# A minibinder for a MaoC domain dehydratase

The binder covered a surface of a MaoC domain protein dehydratase from Actinomycetes that comprised an exposed strand, parts of the neighboring sheet, the end of a helix and the N-terminal loop. All structures, and all changes in binding, came from prediction and not from measurement.

Target sequence: MEPPHAWSFDDFEAGQVFTGQGRTITESDLVWFASWSWDTNPPHTDAVHMASSRFGERIAHGLLGMSVAMGLASRLGVFESCSIALLGVDDWRFHAPVVVGDTVRVRVTILGTRVTTAGDSGVLERRFELINQRAEVVQSGSIPLLVSRH

Starting binder, 75 residues: MRYRPVTEEEARVFLAAARRILREIGLDSSGFELLSVSDVHRFELGGVDKVFVRLRDKATGSPHYVQFLKTEADQ

Predicted complex (target, then binder):
Amino acid sequence: MEPPHAWSFDDFEAGQVFTGQGRTITESDLVWFASWSWDTNPPHTDAVHMASSRFGERIAHGLLGMSVAMGLASRLGVFESCSIALLGVDDWRFHAPVVVGDTVRVRVTILGTRVTTAGDSGVLERRFELINQRAEVVQSGSIPLLVSRH
Amino acid sequence: MRYRPVTEEEARVFLAAARRILREIGLDSSGFELLSVSDVHRFELGGVDKVFVRLRDKATGSPHYVQFLKTEADQ
């Protein structure tokens, strides 16, 4: 059985699980996120302050992790080819910090699919898990996606 | 995204890489059976070829799609 050339709504079904490529979090990631977001709070920017903290070092912004999870999901190629719009972010949880040097992957599980009332598009109910090199789920949540059917 | 056939040797190598990734994320790689292996040609900026390995979780029946850079499969 060959994969479809370009994924659309009809290729998805509940129970599918996608695991993406690894991506190492760098100091540049933390600096750039703090700069453009204006979230320069010391946990993300002040290594001396954080050395004595329970984390021992700077930690990435929670929303940096969520942003990276979305990018890793995009790189799967199966959603980007049919994506119309994100419909929301539900129950996103930050279970553990992400630090410089961590390598993360995204795992996306299709929880369900439905056709819109108009019938010309569909909705993918998707569970996201951001997983580090120690097999810890550091973040999780749900992000439904509006997709094309053709 | 473009697909091409892979050789038997490439399929073996890519399956091994997929199993390493499953273990890295905390799963028992022996609980999965191979469904297919395919190349995912250059799709976006960066130009690095990707591989899709499709497996079935024997315990749940769920299809798993493990994707990685082709260069991660070299040993």

The binder's third strand paired with the target backbone at Val17 and Thr19, its first helix lay against target Arg105 and Ile131, and its other strands faced the region around target Arg75. Each variant was made from, and compared with, the working design, the best one up to that point.

1. Serine 38 to valine was combined with histidine 64 to methionine. The loop serine had no steady partner, while the histidine, on the third strand, rested against target Val17. Predicted binding was essentially unchanged, and neither edit was kept. Met64 preserved the Val17 contact and Val38 only grazed target Glu2, so the pair apparently added little.

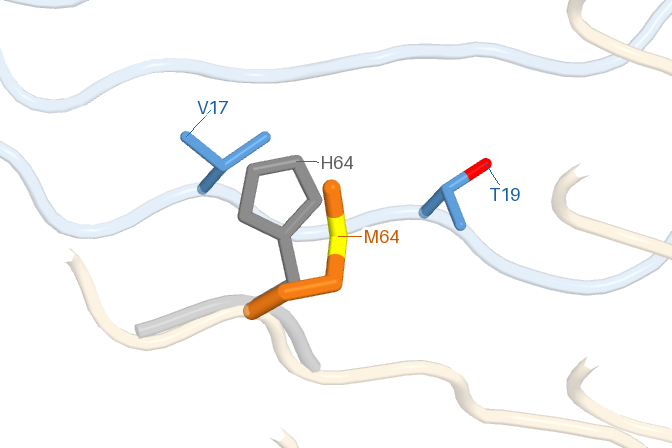
Histidine 64 to methionine beside target Val17 and Thr19, with the old side chain gray, the new one orange and target residues blue. The close-ups each come from a single predicted structure, whose polar contacts are dashed; the text counts only contacts that most of the models share.

2. Isoleucine 21 to glutamate altered a first-helix residue that leaned on target Arg105. The edit was predicted to weaken binding greatly. Glu21 did form a salt bridge with the arginine, but this probably could not repay the lost nonpolar packing, particularly as binder Glu24 already paired with that charge.

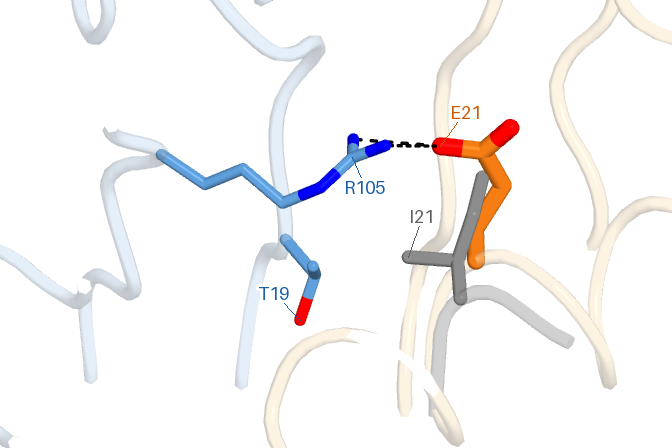
Isoleucine 21 to glutamate, with target Thr19 and Arg105.

3. Isoleucine 21 to aspartate replaced the same contact with target Arg105 by a shorter acid. A large destabilization of the complex was predicted. Asp21 scarcely reached the arginine, and binder Ile25 lost contact with target Ile131. Together, the two acids suggested that this position needed hydrophobic bulk more than a complementary charge.

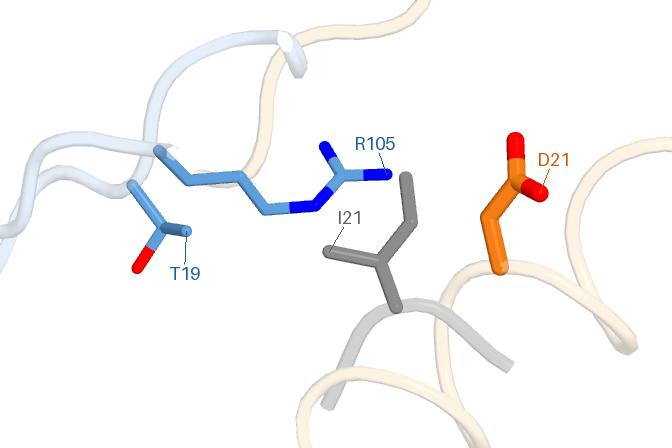
Isoleucine 21 to aspartate, with target Thr19 and Arg105.

4. Lysine 50 to glutamine changed a second-strand residue that hydrogen-bonded to the backbone of target Arg75, close to that residue's positive charge. The edit was predicted to strengthen binding and entered the working design. Gln50 kept the hydrogen bond, so relief of charge repulsion was the likely benefit. Elsewhere, binder Arg42 gained a salt bridge to target Glu80, and binder His64 a hydrogen bond to target Thr19.

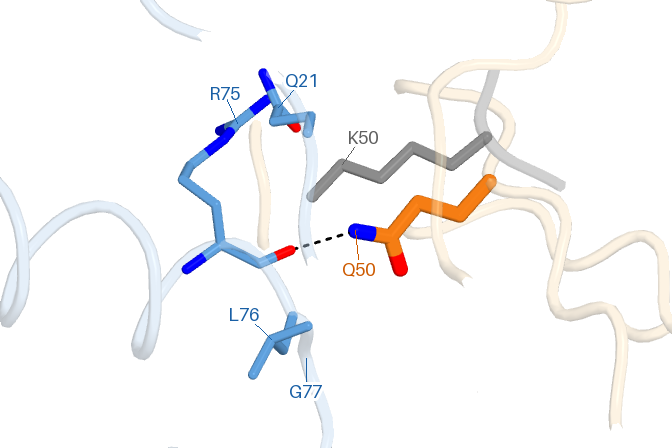
Lysine 50 to glutamine, near target Arg75, Leu76 and Gly77.

5. Phenylalanine 52 to leucine removed a second-strand ring that sat against target Val78. The predicted stability of the complex stayed about level, and phenylalanine was retained. Leu52 brushed target Trp7, Leu76 and Val78, suggesting that a smaller hydrophobic group could serve in this nonpolar patch.

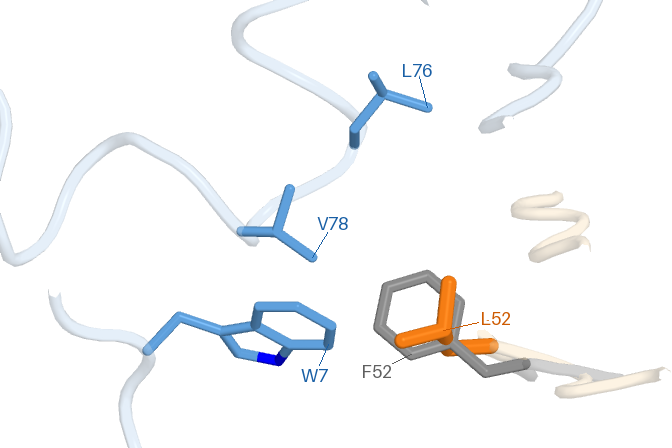
Phenylalanine 52 to leucine, among target Trp7, Leu76 and Val78.

6. Methionine 1 to valine shortened the binder's first side chain, which lay against target His5 and Ala6. This was predicted to destabilize the complex. Val1 found no lasting contact, and the links made by binder Arg42 and His64 to target Glu80 and Thr19 disappeared. A short, branched side chain probably lacked the reach to engage the target's loop.

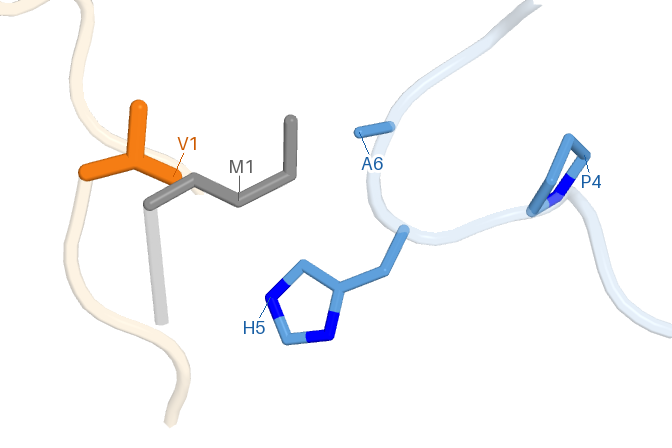
Methionine 1 to valine, beside target Pro4, His5 and Ala6.

7. Leucine 69 to tyrosine enlarged a third-strand residue that touched target Gln21. Binding was predicted to weaken. Tyr69 kept that contact and also reached target Arg75, but amid gains elsewhere, binder Ile25 and His64 lost their contacts with target Thr19, and binder Arg42 its salt bridge. The ring may have shifted the binder's seating, although the contacts gave no clear explanation.

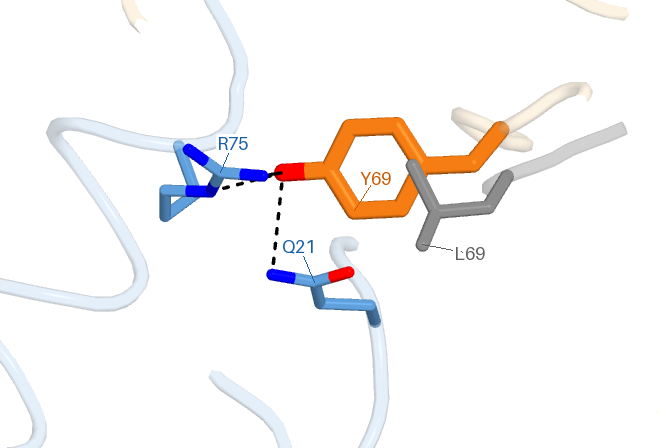
Leucine 69 to tyrosine, with target Gln21 and Arg75.

8. Isoleucine 25 to valine was paired with glutamine 67 to isoleucine. In the first helix, Ile25 had pressed against target Thr19 and Ile131; in the third strand, Gln67 had paired with the Thr19 backbone and touched target Leu76. The variant was predicted to stabilize the complex, and both edits were carried forward. Val25 kept both contacts, adding packing against target Arg105 and a backbone hydrogen bond to target Arg107. Ile67 stayed against Leu76 and extended the backbone pairing to target Gln21. A strand-favoring, nonpolar residue plausibly suited that site, but the credit could not be divided between the edits.

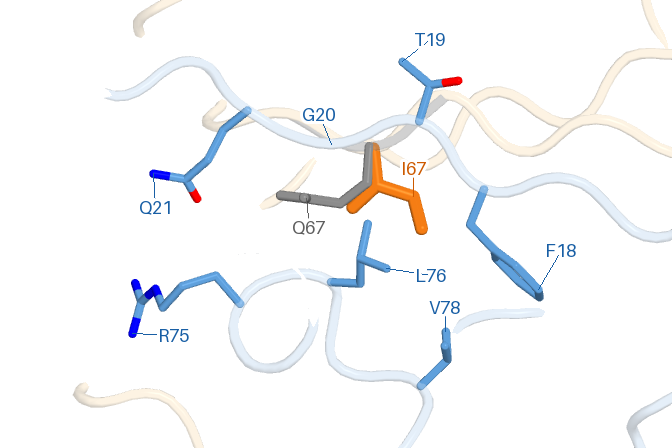
Glutamine 67 to isoleucine, with target Thr19, Gln21 and Leu76 among its neighbors.

9. Leucine 27 to arginine changed a loop residue that only skimmed target Arg107. It was predicted neither to strengthen nor to weaken binding appreciably, and leucine stayed. Arg27 brought a like charge near Arg107, a repulsion perhaps softened by solvent and side-chain flexibility.

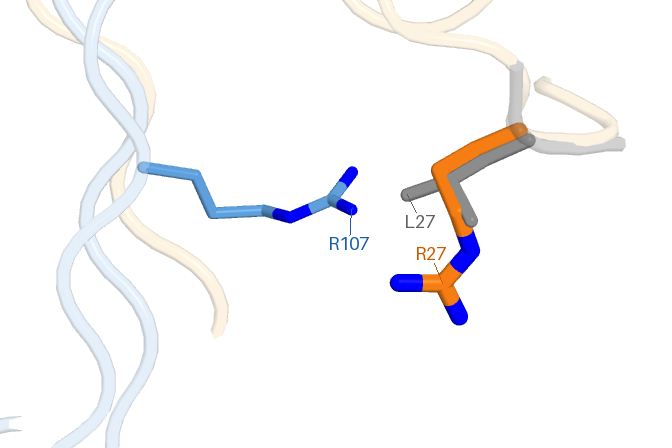
Leucine 27 to arginine, near target Arg107.

10. Tyrosine 65 to tryptophan enlarged a third-strand ring that nestled against target Trp7, Gln16 and Phe18, while its backbone paired with target Val17 and Thr19. Predicted binding hardly moved, so tyrosine remained. Trp65 held the backbone pairing and both aromatic partners, trading Gln16 for target Pro3. Either large ring seemed able to cover this patch.

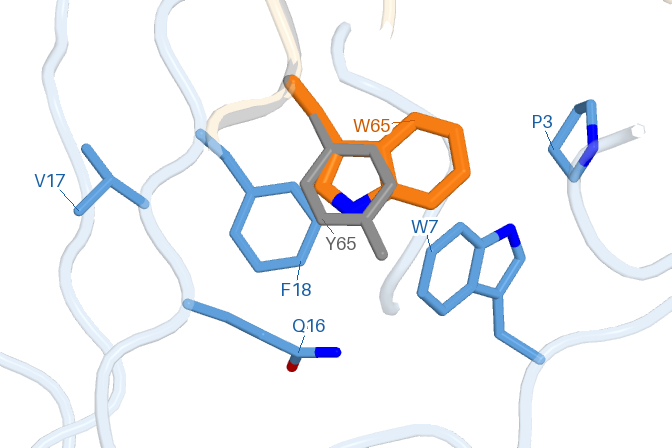
Tyrosine 65 to tryptophan, with target Pro3, Trp7, Gln16 and Phe18.

11. Glutamate 24 to aspartate came with arginine 54 to isoleucine. The helical glutamate had formed a salt bridge with target Arg105, whereas the second-strand arginine had only glancing contact with target Met1. Together the edits were predicted to destabilize the complex severely. Asp24 lost the bridge and merely grazed target Asn132 and Ala135, while Ile54 settled against target Pro3. The shorter acid's lack of reach was a plausible cause, though neither edit was tested alone.

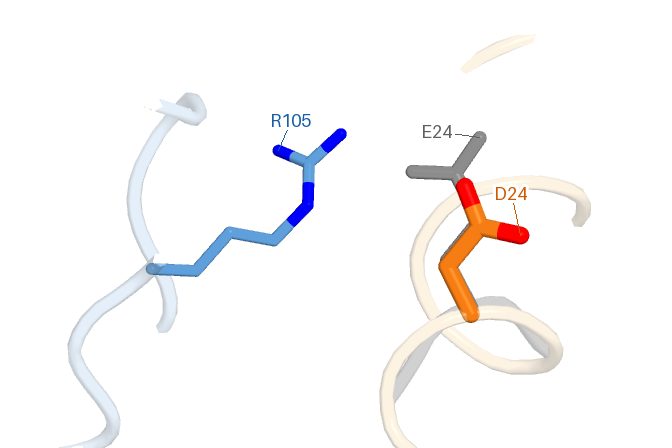
Glutamate 24 to aspartate, with target Arg105.

12. Valine 25 to leucine was joined with tyrosine 65 to leucine. The valine had been packed against target Thr19, Arg105 and Ile131, and the tyrosine against target Trp7, Gln16 and Phe18. This variant was predicted to weaken binding greatly. The binder could not be placed on the target with confidence, leaving no contacts to interpret.

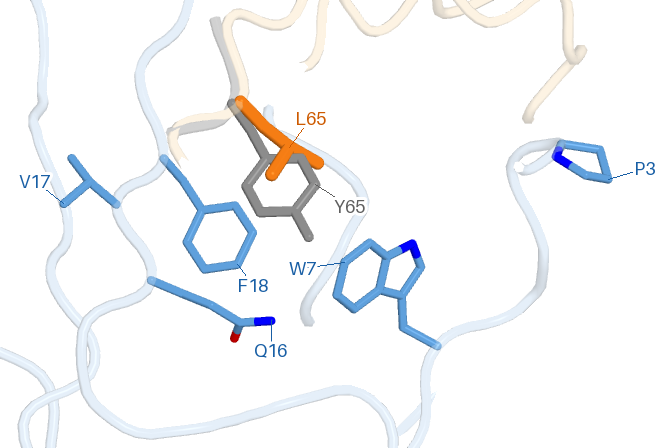
Tyrosine 65 to leucine, one of the paired edits, with target Trp7, Gln16 and Phe18.

13. Tyrosine 65 to leucine was then made alone, removing the ring from target Trp7, Gln16 and Phe18. A large weakening of binding was again predicted. Leu65 retained the backbone pairing and touched both aromatic residues, but lost Gln16, and the binder's N-terminus lost contacts with target Pro3 and His5. Since tryptophan had been tolerated, a broad aromatic face was probably what mattered. This edit could have accounted for the preceding result, leaving the effect of Leu25 unknown.

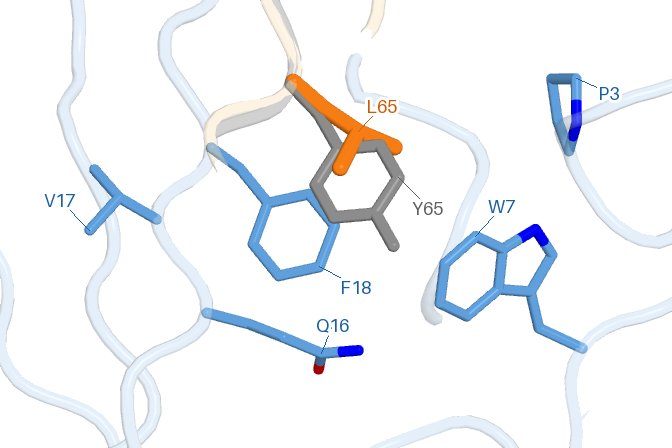
Tyrosine 65 to leucine alone, with target Trp7, Gln16 and Phe18.

14. Isoleucine 67 to histidine altered the residue that lay against target Leu76 and paired with the backbones of target Thr19 and Gln21. The edit was predicted to destabilize the complex. His67 kept all of these, and only the contact of binder Phe52 with target Pro4 was lost, so the contacts explained little. A polar side chain, like the earlier glutamine, may have matched Leu76 less well than isoleucine did.

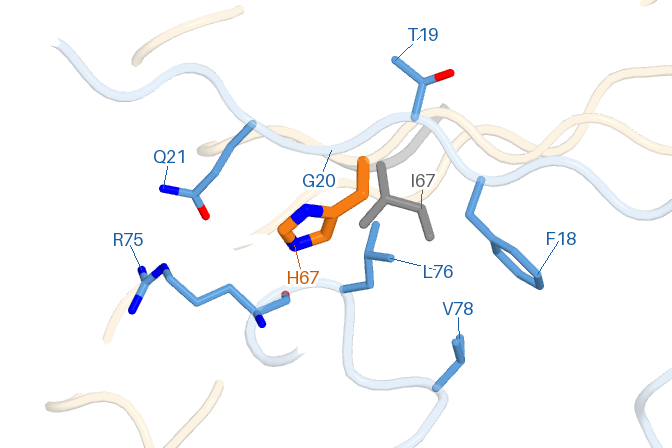
Isoleucine 67 to histidine, near target Thr19, Gln21 and Leu76.

15. Glycine 46 to aspartate added a side chain at a loop position with no steady target contact. It was predicted to strengthen binding and joined the working design. Asp46 formed a salt bridge with target Arg75, probably helping because it supplied an opposite charge without sacrificing a packed side chain. Contacts also shifted elsewhere: binder Met1 and Tyr3 gained hydrogen bonds to target His5 and Trp7, while binder Arg42 left target Gly77.

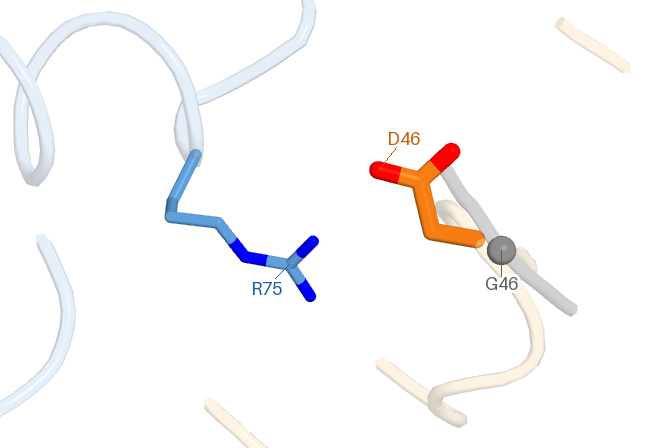
Glycine 46 to aspartate, with target Arg75.

16. Glycine 26 to tryptophan changed the loop residue just after the first helix, which had lightly touched target Ala135. The complex was predicted to be destabilized. Trp26 lay against target Arg107, but binder Met1 lost its backbone bond to target His5, and binder Ser62 its contact with target Gly15. The turn may have depended on a backbone shape that glycine adopts most easily.

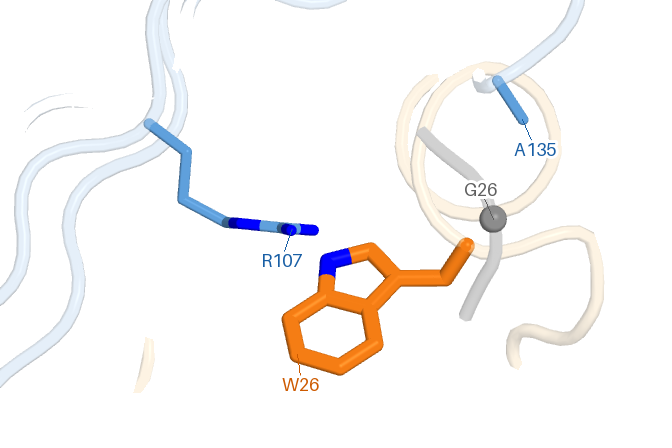
Glycine 26 to tryptophan, with target Arg107 and Ala135.

The best design overall was variant 15, which carried isoleucine 25 to valine, glycine 46 to aspartate, lysine 50 to glutamine and glutamine 67 to isoleucine. Together these were predicted to strengthen binding greatly over the start, with a confidently modelled interface.

Final sequence: MRYRPVTEEEARVFLAAARRILREVGLDSSGFELLSVSDVHRFELDGVDQVFVRLRDKATGSPHYVIFLKTEADQ

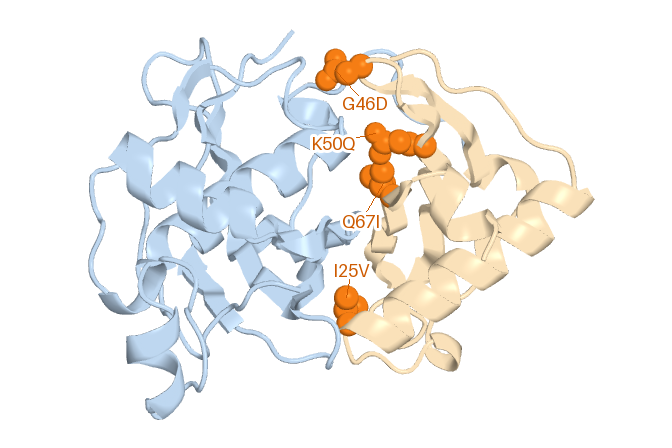
The final complex, with the target pale blue, the binder pale orange and side chains that differ from the start as orange spheres.

Against this target, the predictions favored a binder strand paired with target Val17, Thr19 and Gln21, bearing a large aromatic at position 65 for target Trp7 and Phe18 and a branched, nonpolar residue at 67 for target Leu76. On the helix, they favored hydrophobic residues at 21 and 25 and, probably, an acid at 24 long enough to reach target Arg105. Around target Arg75 they preferred a neutral hydrogen-bond donor at 50 and an acid at 46, and at the N-terminus a long methionine. They disfavored acids at 21, lysine at 50, leucine at 65, histidine at 67 and bulky rings at 26 or 69, even where such a residue made a new contact of its own.